The target is a DNA-binding protein from Opitutaceae, or possibly one domain of it: MGLTLGKRTSREGKEMNTPASLPNGDEFLLLPEIAPVLRCSVKTVRRLIQDGKLKSVKIRGRVFVLKSAFHDYFHRIKKTR

The starting binder is an antibody Fv: VH: EVQLVESGAEVKKPGSSVKVSCKASGGSLRNNVTTWVRQAPGQGLEWVGGFAPRFDNTNYAQKFQGRVTITADESTSTAYMELTSLTSEDTAVYYCARYQLGTFDMRIPWGQGTLVTVSS VL: DIQLTQSPSSLSASVGDRVTITCQASQDIDNYLNWYQQKPGKAPNLLIYDASNLSTGVPSRFRGSGSGTDFTFTISSLQPEDIATYYCQQLENTPYTFGQGTRLEIK

Predicted complex (target, then binder):
Amino acid sequence: MGLTLGKRTSREGKEMNTPASLPNGDEFLLLPEIAPVLRCSVKTVRRLIQDGKLKSVKIRGRVFVLKSAFHDYFHRIKKTR
Amino acid sequence: EVQLVESGAEVKKPGSSVKVSCKASGGSLRNNVTTWVRQAPGQGLEWVGGFAPRFDNTNYAQKFQGRVTITADESTSTAYMELTSLTSEDTAVYYCARYQLGTFDMRIPWGQGTLVTVSS
Amino acid sequence: DIQLTQSPSSLSASVGDRVTITCQASQDIDNYLNWYQQKPGKAPNLLIYDASNLSTGVPSRFRGSGSGTDFTFTISSLQPEDIATYYCQQLENTPYTFGQGTRLEIK
């Protein structure tokens, strides 16, 4: 599964703005999506990424967090429902 | 093309409650964050709160804490906002909005708005 | 809470004019600022996200710039259909507050 969305979708002659789906039900999460779950600001999430505490993926210049990476981090630091 | 359709206008008495619905139509069910924004007549936009169903996570503006409950029913693709202990200050149009997940650009479909009038 | 202050609160301009609206945040919000257009009786419509990115389908005469606390929204050549109220919104931290709005009219 390629991270380069344009290579998979450009062969149909249409531009795709959608990240590729991942196997095993993993997903790309936006930073404004996860910051409220952590009860922090997006700036704090970016600092966690910069410090290597939360793994991220960069696609077309935008930063995403894999759902699996977020769950690993969240379980490591505190309990949740 | 996701479209959000809200429930109809309501007239309420002070002290009562209102529950506004927001149904996604023309698209499939998504794990979207649903946001509620209100606008009093002639006034600006005010963020009420949001709900992320995949994380069972709500966030409310402090002024609504304790009076608002935002929920969703994924089987019907419908979000709800309930506001209790209504006063005339709660008279407003209530909008729902949802992030369009899975895109590189940001898209935000909005409902048409639900007028809630609180009068004695 | 992060407060957003827009300037001016209202303005009138002629078709073809360059229009500039500012939004100032009470604290650093990086680039997590959206701009919306709202026409009377309608829901807001997203124009610009992350301070400077044009939402799909939005005309190129709309532009946003800035970061940190000071943000600018510009219409390069005002059109009659641009009569609306414009709002900024920060998405740095909940509650995701809006500016008070700028009402734009055509002379």
């Amino acid at each position: 599964m390629g991270l380069t969305l344009g290579k998979r979708t450009s062969r149909e002659g249409k531009e795709m703005n959608t990240p590729a789906s991942l196997p095993n039900g993993d997903e790309f999460l936006l930073l404004p999506e996860i910051a409220p779950v952590l009860r922090c600001s997006v700036k704090t999430v970016r600092r966690l990424i910069q410090d290597g505490k939360l793994k991220s993926v960069k696609i077309r210049g935008r930063v995403f967090v894999l759902k699996s990476a977020f769950h690993d981090y969240f379980h490591r630091i505190k309990k949740t429902r | 093309e996701v479209q959000l359709v809200e429930s109809g206008a309501e007239v309420k008495k002070p002290g009562s409650s209102v529950k506004v619905s927001c149904k996604a139509s023309g698209g499939s069910l998504r794990n979207n964050v649903t946001t509620w924004v209100r606008q009093a007549p002639g006034q600006g936009l005010e963020w009420v709160g949001g709900f992320a169903p995949r994380f069972d996570n709500t966030n409310y503006a402090q002024k609504f804490q304790g009076r608002v409950t935002i929920t969703a029913d994924e089987s019907t693709s419908t979000a709800y906002m309930e506001l209790t202990s209504l006063t005339s200050e709660d008279t407003a149009v209530y909008y729902c909005a949802r992030y369009q997940l899975g895109t590189f650009d940001m898209r935000i479909p909005w409902g048409q708005g639900t007028l809630v009038t609180v009068s004695s | 809470d992060i407060q957003l202050t827009q300037s001016p609160s209202s303005l009138s301009a002629s078709v073809g004019d360059r229009v500039t609206i500012t939004c100032q945040a009470s604290q650093d919000i990086d680039n997590y600022l959206n701009w919306y257009q709202q026409k009377p009786g309608k829901a807001p419509n997203l124009l610009i996200y992350d301070a400077s990115n044009l939402s799909t389908g939005v005309p190129s005469r709309f532009r946003g710039s800035g970061s940190g606390t000071d943000f600018t929204f510009t219409i390069s050549s005002l059109q009659p259909e641009d009569i609306a109220t414009y709002y900024c919104q920060q998405l740095e931290n909940t509650p995701y507050t809006f500016g008070q709005g700028t009402r734009l009219e055509i002379k």

The site combines the target's nonpolar L29, L30, P32, P36, V37 and V42 with acidic E27 and E33 and basic R39, K43, R46 and R62. Target residues have no prefix, while H: and L: mark the antibody's heavy and light chains, each numbered sequentially. All structures and binding effects here are model predictions, not experimental findings. Each step makes one or two swaps in the parent sequence, the best design so far.

Does pairing H:F104I with L:D30S improve predicted binding? Yes, it goes up. The starting antibody cannot be placed reliably on the target, but now H:I104 in CDR-H3 rests against I59 and hydrogen-bonds to R62 through its backbone, while L:S30 in CDR-L1 grazes R46. Either swap could be responsible, and both carry forward.

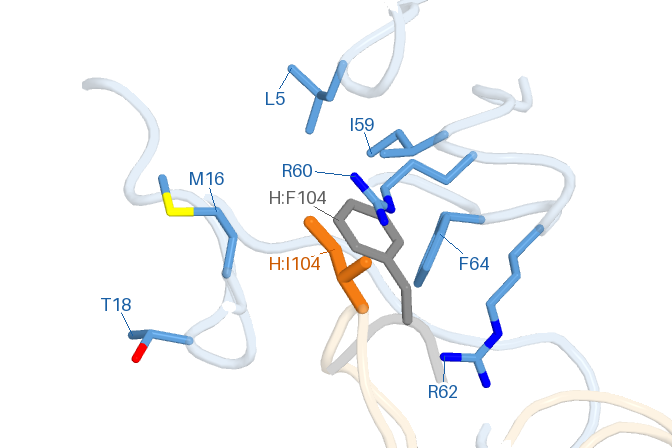
H:F104I near I59, R62 and F64, with the old side chain gray, the new one orange and target residues blue. Only one of the repeated predictions is pictured each time, with dashes for its possible hydrogen bonds; some don't hold up in repeat predictions, and the text doesn't count them.

How does predicted affinity change with H:N57W? It falls sharply. The CDR-H2 asparagine sits against V37, and with tryptophan there the complex has no reliable pose. The large ring may simply not fit, so asparagine stays.

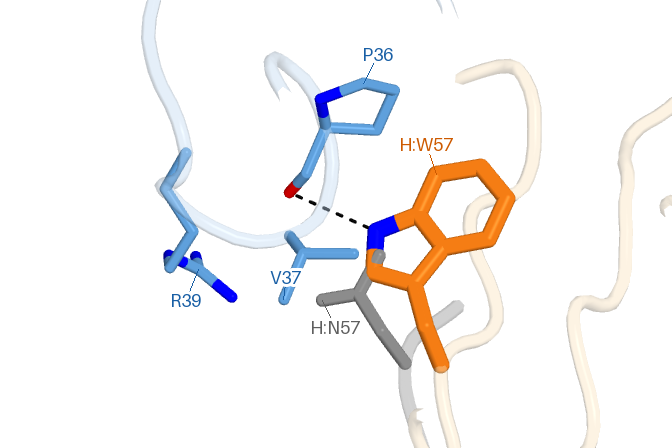
H:N57W with P36, V37 and R39.

Does L:Y96H damage modelled binding? It doesn't; binding improves, and the swap joins the parent sequence. The CDR-L3 tyrosine lies against P36 and hydrogen-bonds to the P32 backbone, whereas histidine only brushes P32. H:N59 also loses a hydrogen bond to R39. These losses don't explain the gain.

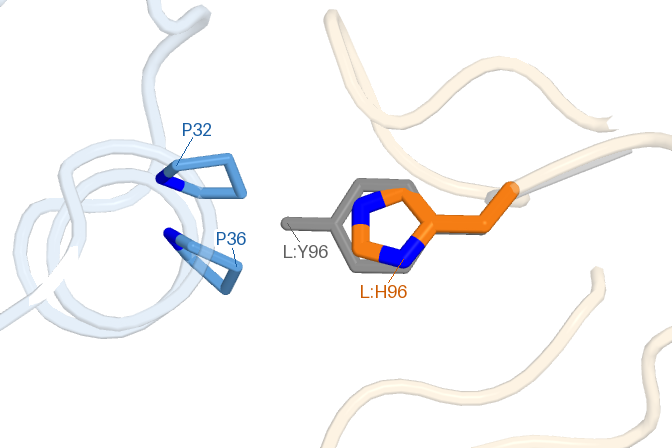
L:Y96H beside P32 and P36.

Do H:R54Y and H:N57L together strengthen predicted binding? No, it gets much worse, and both CDR-H2 swaps are dropped. Tyrosine keeps the arginine's contact with K67 without putting two positive charges side by side, and leucine adds P36 to the asparagine's contact with V37. Both changes look reasonable, so the contacts leave the drop unexplained.

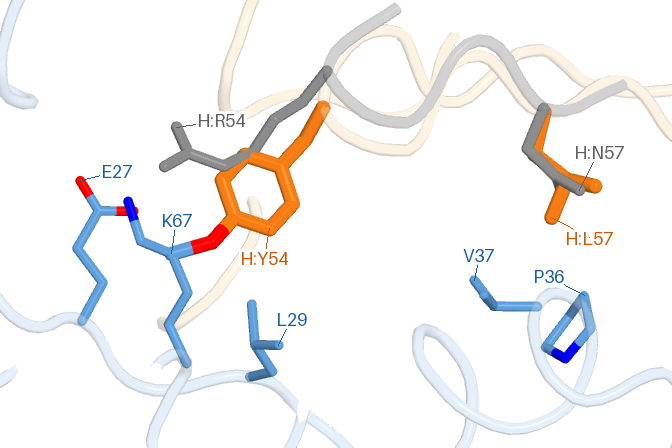
H:R54Y and H:N57L near P36, V37 and K67, with the old binder overlaid on the new pose.

What happens to predicted affinity with L:E92Q? It falls, so glutamate stays. Glutamine preserves this CDR-L3 position's hydrogen bonds to the V42 and K43 backbones but no longer packs against V42. Losing that fit, or the negative charge beside a basic stretch of target, may be the cost.

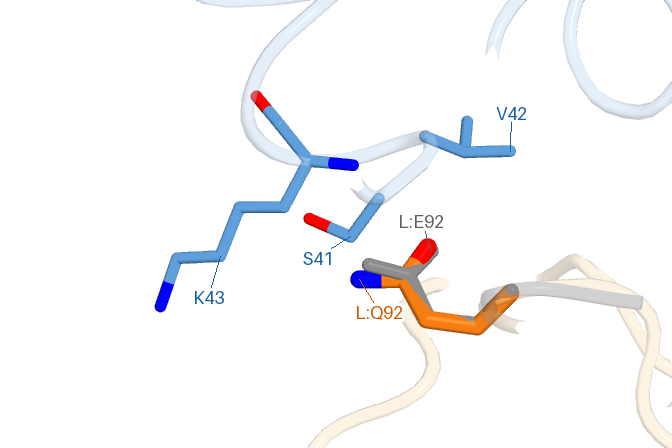
L:E92Q alongside S41, V42 and K43.

Does H:G102W hurt computed binding? It does, badly, and the swap is discarded. The CDR-H3 glycine has no lasting target contact, and tryptophan only skims N17, T18 and P19. The loop may need glycine's small size or backbone flexibility.

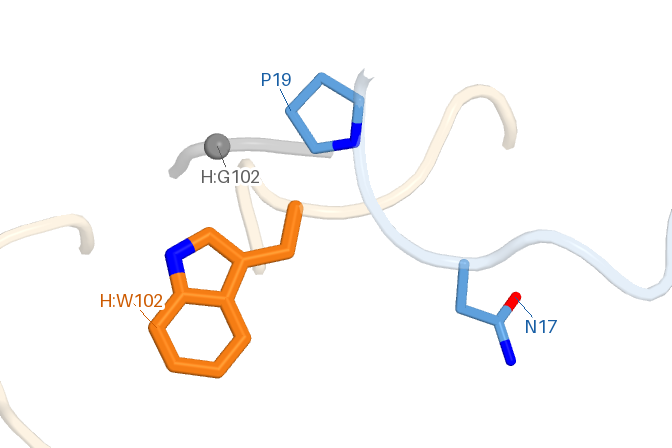
H:G102W near N17 and P19.

Is L:Y32E predicted to make the antibody bind better? No, binding stays about the same, and tyrosine is retained. In CDR-L1, glutamate keeps the contact with V42 but trades the ring's packing against P32 for a salt bridge to R46. New contacts also appear elsewhere, with E33, K43 and H71. The gains may merely offset the lost packing.

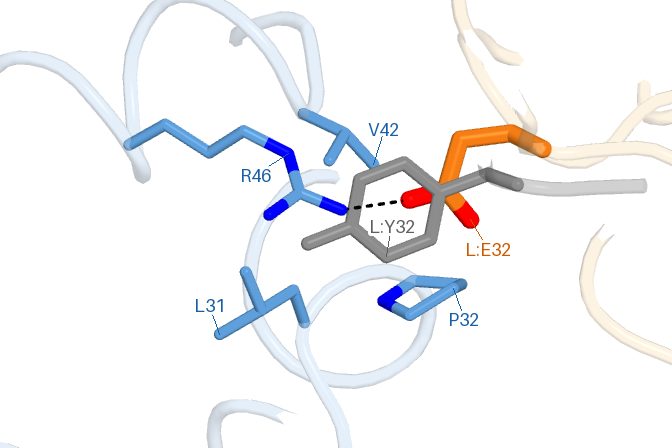
L:Y32E among L31, P32, V42 and R46.

How does predicted affinity respond to H:N31K? It rises, and the lysine is kept. Where the CDR-H1 asparagine hardly reaches E27, the longer, positive side chain lies against it and forms a salt bridge, a likely source of the gain. L:Y32 also picks up contact with L31.

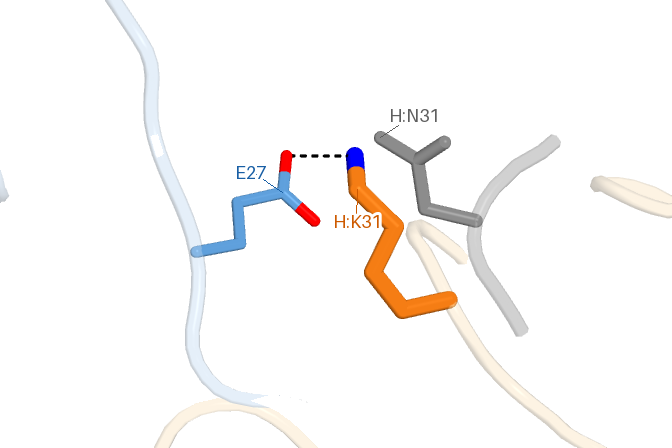
H:N31K next to E27.

Do L:Y32I and L:Y49N weaken modelled binding? They do, and neither is adopted. Isoleucine holds V42 but gives up the tyrosine's contacts with L31 and P32. In the framework, asparagine only grazes R62, which L:Y49 leans on. Elsewhere, L:D28 gains a salt bridge to K43 while L:E92 loses one to R46. Reduced aromatic packing is a plausible cause, though the swaps can't be judged separately.

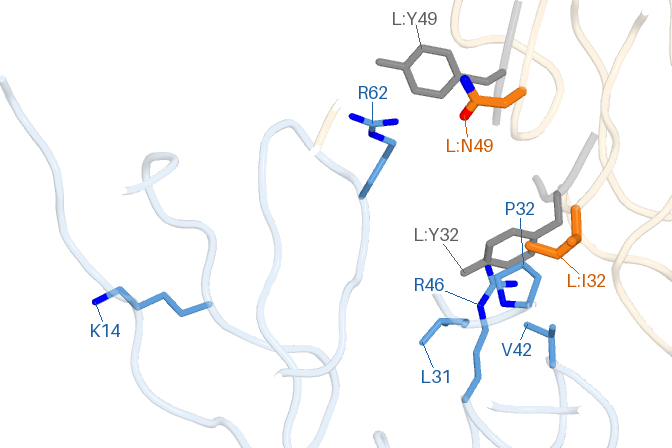
L:Y32I and L:Y49N with L31, P32, V42 and R62.

Does L:E92T improve predicted binding? No, it is far worse, and glutamate stays again. Threonine keeps the backbone-to-backbone hydrogen bond with V42 but loses the V42 packing, the bond to the K43 backbone and the R46 salt bridge present in this parent sequence. A new hydrogen bond from L:S30 to R46 apparently can't compensate. Since glutamine costs less, reach probably matters as well as charge.

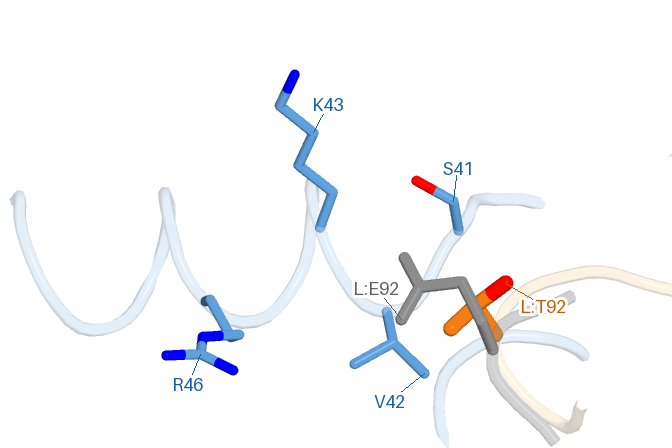
L:E92T beside S41, V42, K43 and R46.

Where does predicted affinity go with H:F55V and H:D105E? Down, so both are left behind. In CDR-H2, valine keeps the phenylalanine's contacts with V37 and F70 and adds L29, while either acid at H:105 only brushes R62. H:R54 gains a salt bridge to E33, but H:I104 loses F64 and L:Y32 loses L31. These mixed changes don't single out a cause.

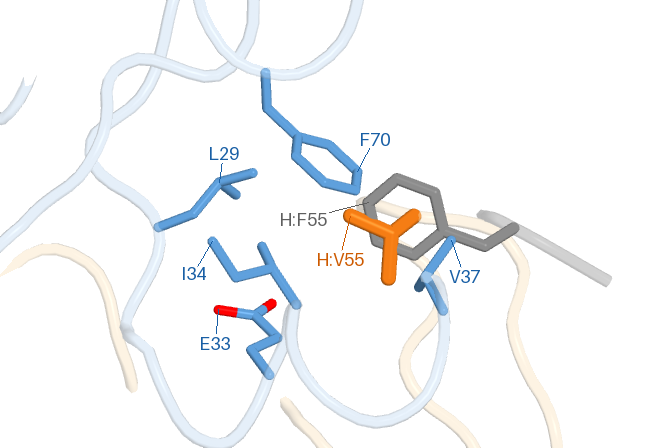
H:F55V near L29, V37 and F70.

Does combining H:R107F with L:Y49L harm computed binding? It does, and the parent sequence stands. Neither residue at H:107 in CDR-H3 makes steady target contact, and leucine loses most of the tyrosine's contact with R62. New contacts from H:N59 to P36 and H:I104 to P19 don't rescue the pair. L:Y49 may matter, but again it isn't changed alone.

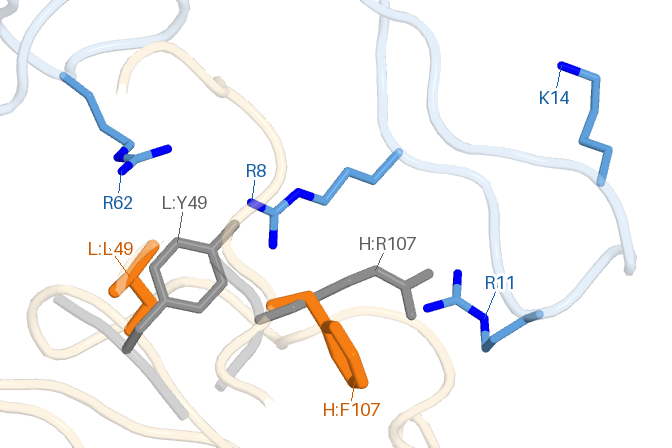
L:Y49L and H:R107F with R8, R11, K14 and R62.

Does H:T58V tighten predicted binding? No, it stays about level, and threonine remains. Both side chains are similar in shape and only just reach R39 from CDR-H2, suggesting that the hydroxyl contributes little.

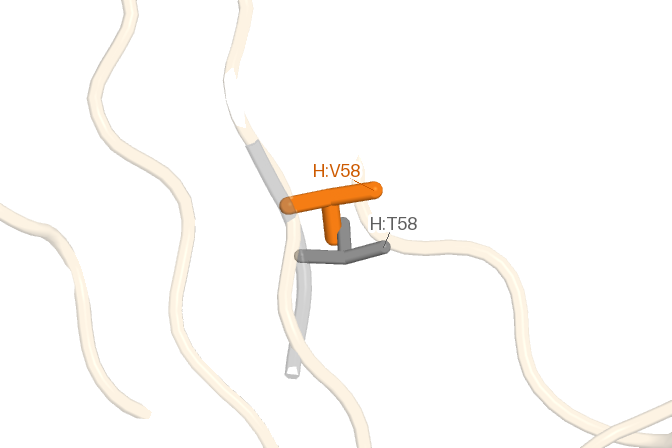
H:T58V, with no target residue close enough to draw.

What does H:Y99K do to predicted affinity? It raises it, and the swap carries forward. The CDR-H3 tyrosine has no stable target contact, whereas lysine forms a salt bridge with E33. The pose shifts too: the H:G102 backbone hydrogen-bonds to E33, H:L101 meets L29, and H:N59 bonds to the P36 backbone. In exchange, H:I104 loses its I59 contact and its hydrogen bond to R62, and L:Y32 leaves L31. The new charge pair plausibly anchors this arrangement.

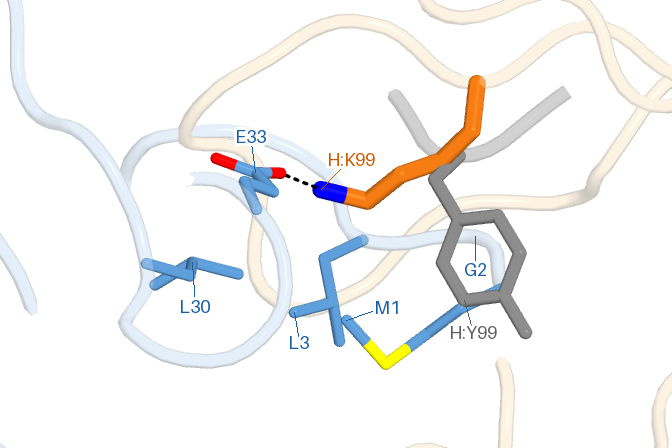
H:Y99K near L3, L30 and E33.

Does H:T103A damage modelled binding? It doesn't; binding is stable, though the swap isn't kept. Both CDR-H3 residues lightly touch L30 and E33, and alanine also skims N17, while H:I104 loses its packing against L30. The threonine side chain seems to add little.

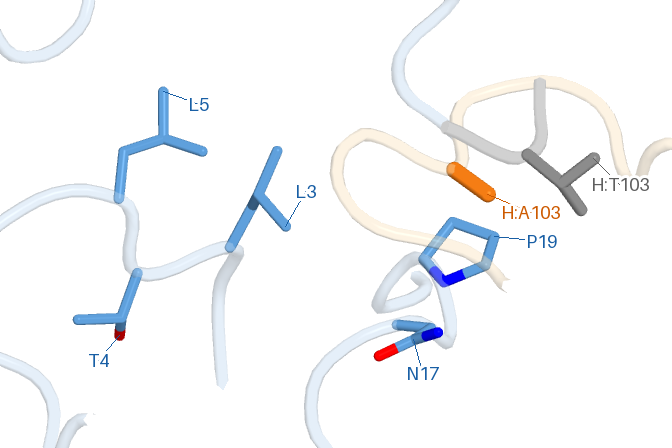
H:T103A with L3, T4, L5, N17 and P19.

Does H:A52I together with H:T103A improve predicted binding? No, it is about the same, and neither is adopted. Alanine at H:52 in CDR-H2 has no steady contact, and isoleucine only grazes E33 and V37. H:A103 adds faint contacts with N17 and T18 to those with L30 and E33. Such glancing touches are probably too weak to matter.

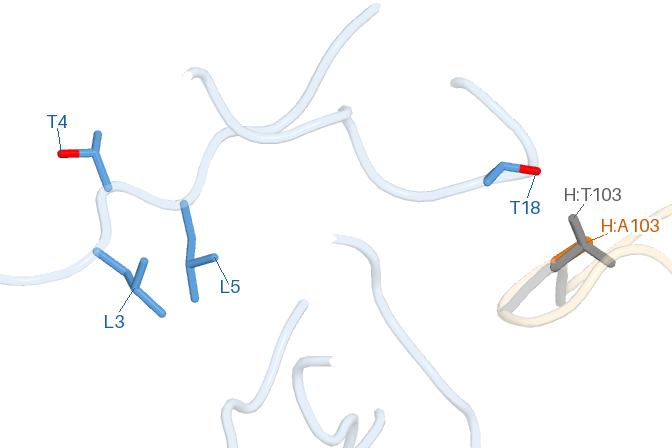
H:T103A with L3, T4, L5 and T18.

How does predicted affinity change with H:A52I plus H:T58V? It holds steady, leaving the parent sequence in place. Isoleucine again brushes E33 and V37, and H:N59 loses its packing against P36. In this pose H:58 hydrogen-bonds to R39 through its backbone, which valine can do just as threonine does.

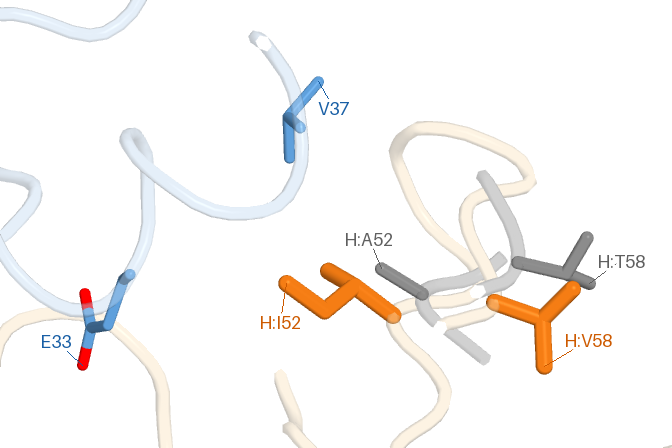
H:T58V and H:A52I with E33 and V37.

The best design carries H:N31K, H:Y99K, H:F104I, L:D30S and L:Y96H. It is predicted to bind far better than the start, with a confidently modelled interface.

Its sequence is: VH: EVQLVESGAEVKKPGSSVKVSCKASGGSLRKNVTTWVRQAPGQGLEWVGGFAPRFDNTNYAQKFQGRVTITADESTSTAYMELTSLTSEDTAVYYCARKQLGTIDMRIPWGQGTLVTVSS VL: DIQLTQSPSSLSASVGDRVTITCQASQDISNYLNWYQQKPGKAPNLLIYDASNLSTGVPSRFRGSGSGTDFTFTISSLQPEDIATYYCQQLENTPHTFGQGTRLEIK

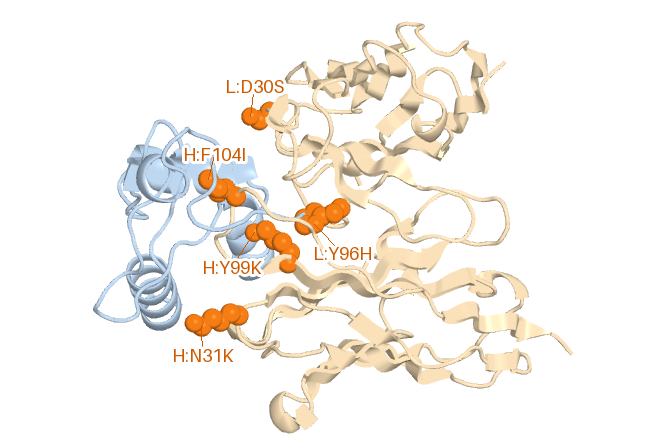
The final complex, with the target pale blue, the binder pale orange and side chains that differ from the start as orange spheres.

For this target, the predictions favor long, positive side chains facing the acidic residues: H:K31 at E27 and H:K99 at E33, each supported by a single swap. Acidic partners meet the basic residues, L:D28 at K43 and L:D50 at R62, though neither is varied here. Beside V42 and K43, L:92 does better as glutamate than as glutamine or, especially, threonine.

Nonpolar contacts fill out the modelled interface, with H:F55 against L29, V37 and F70, H:L101 against L29, and H:I104 against L30 and F64. Histidine is preferred to tyrosine at L:96, L:32 accepts tyrosine or glutamate, and the modest swaps at H:52, H:58 and H:103 make little difference. The predictions argue against tryptophan at H:57 or H:102. On the weaker evidence of paired swaps, they also favor leaving L:Y49, H:R54 and H:F55 alone.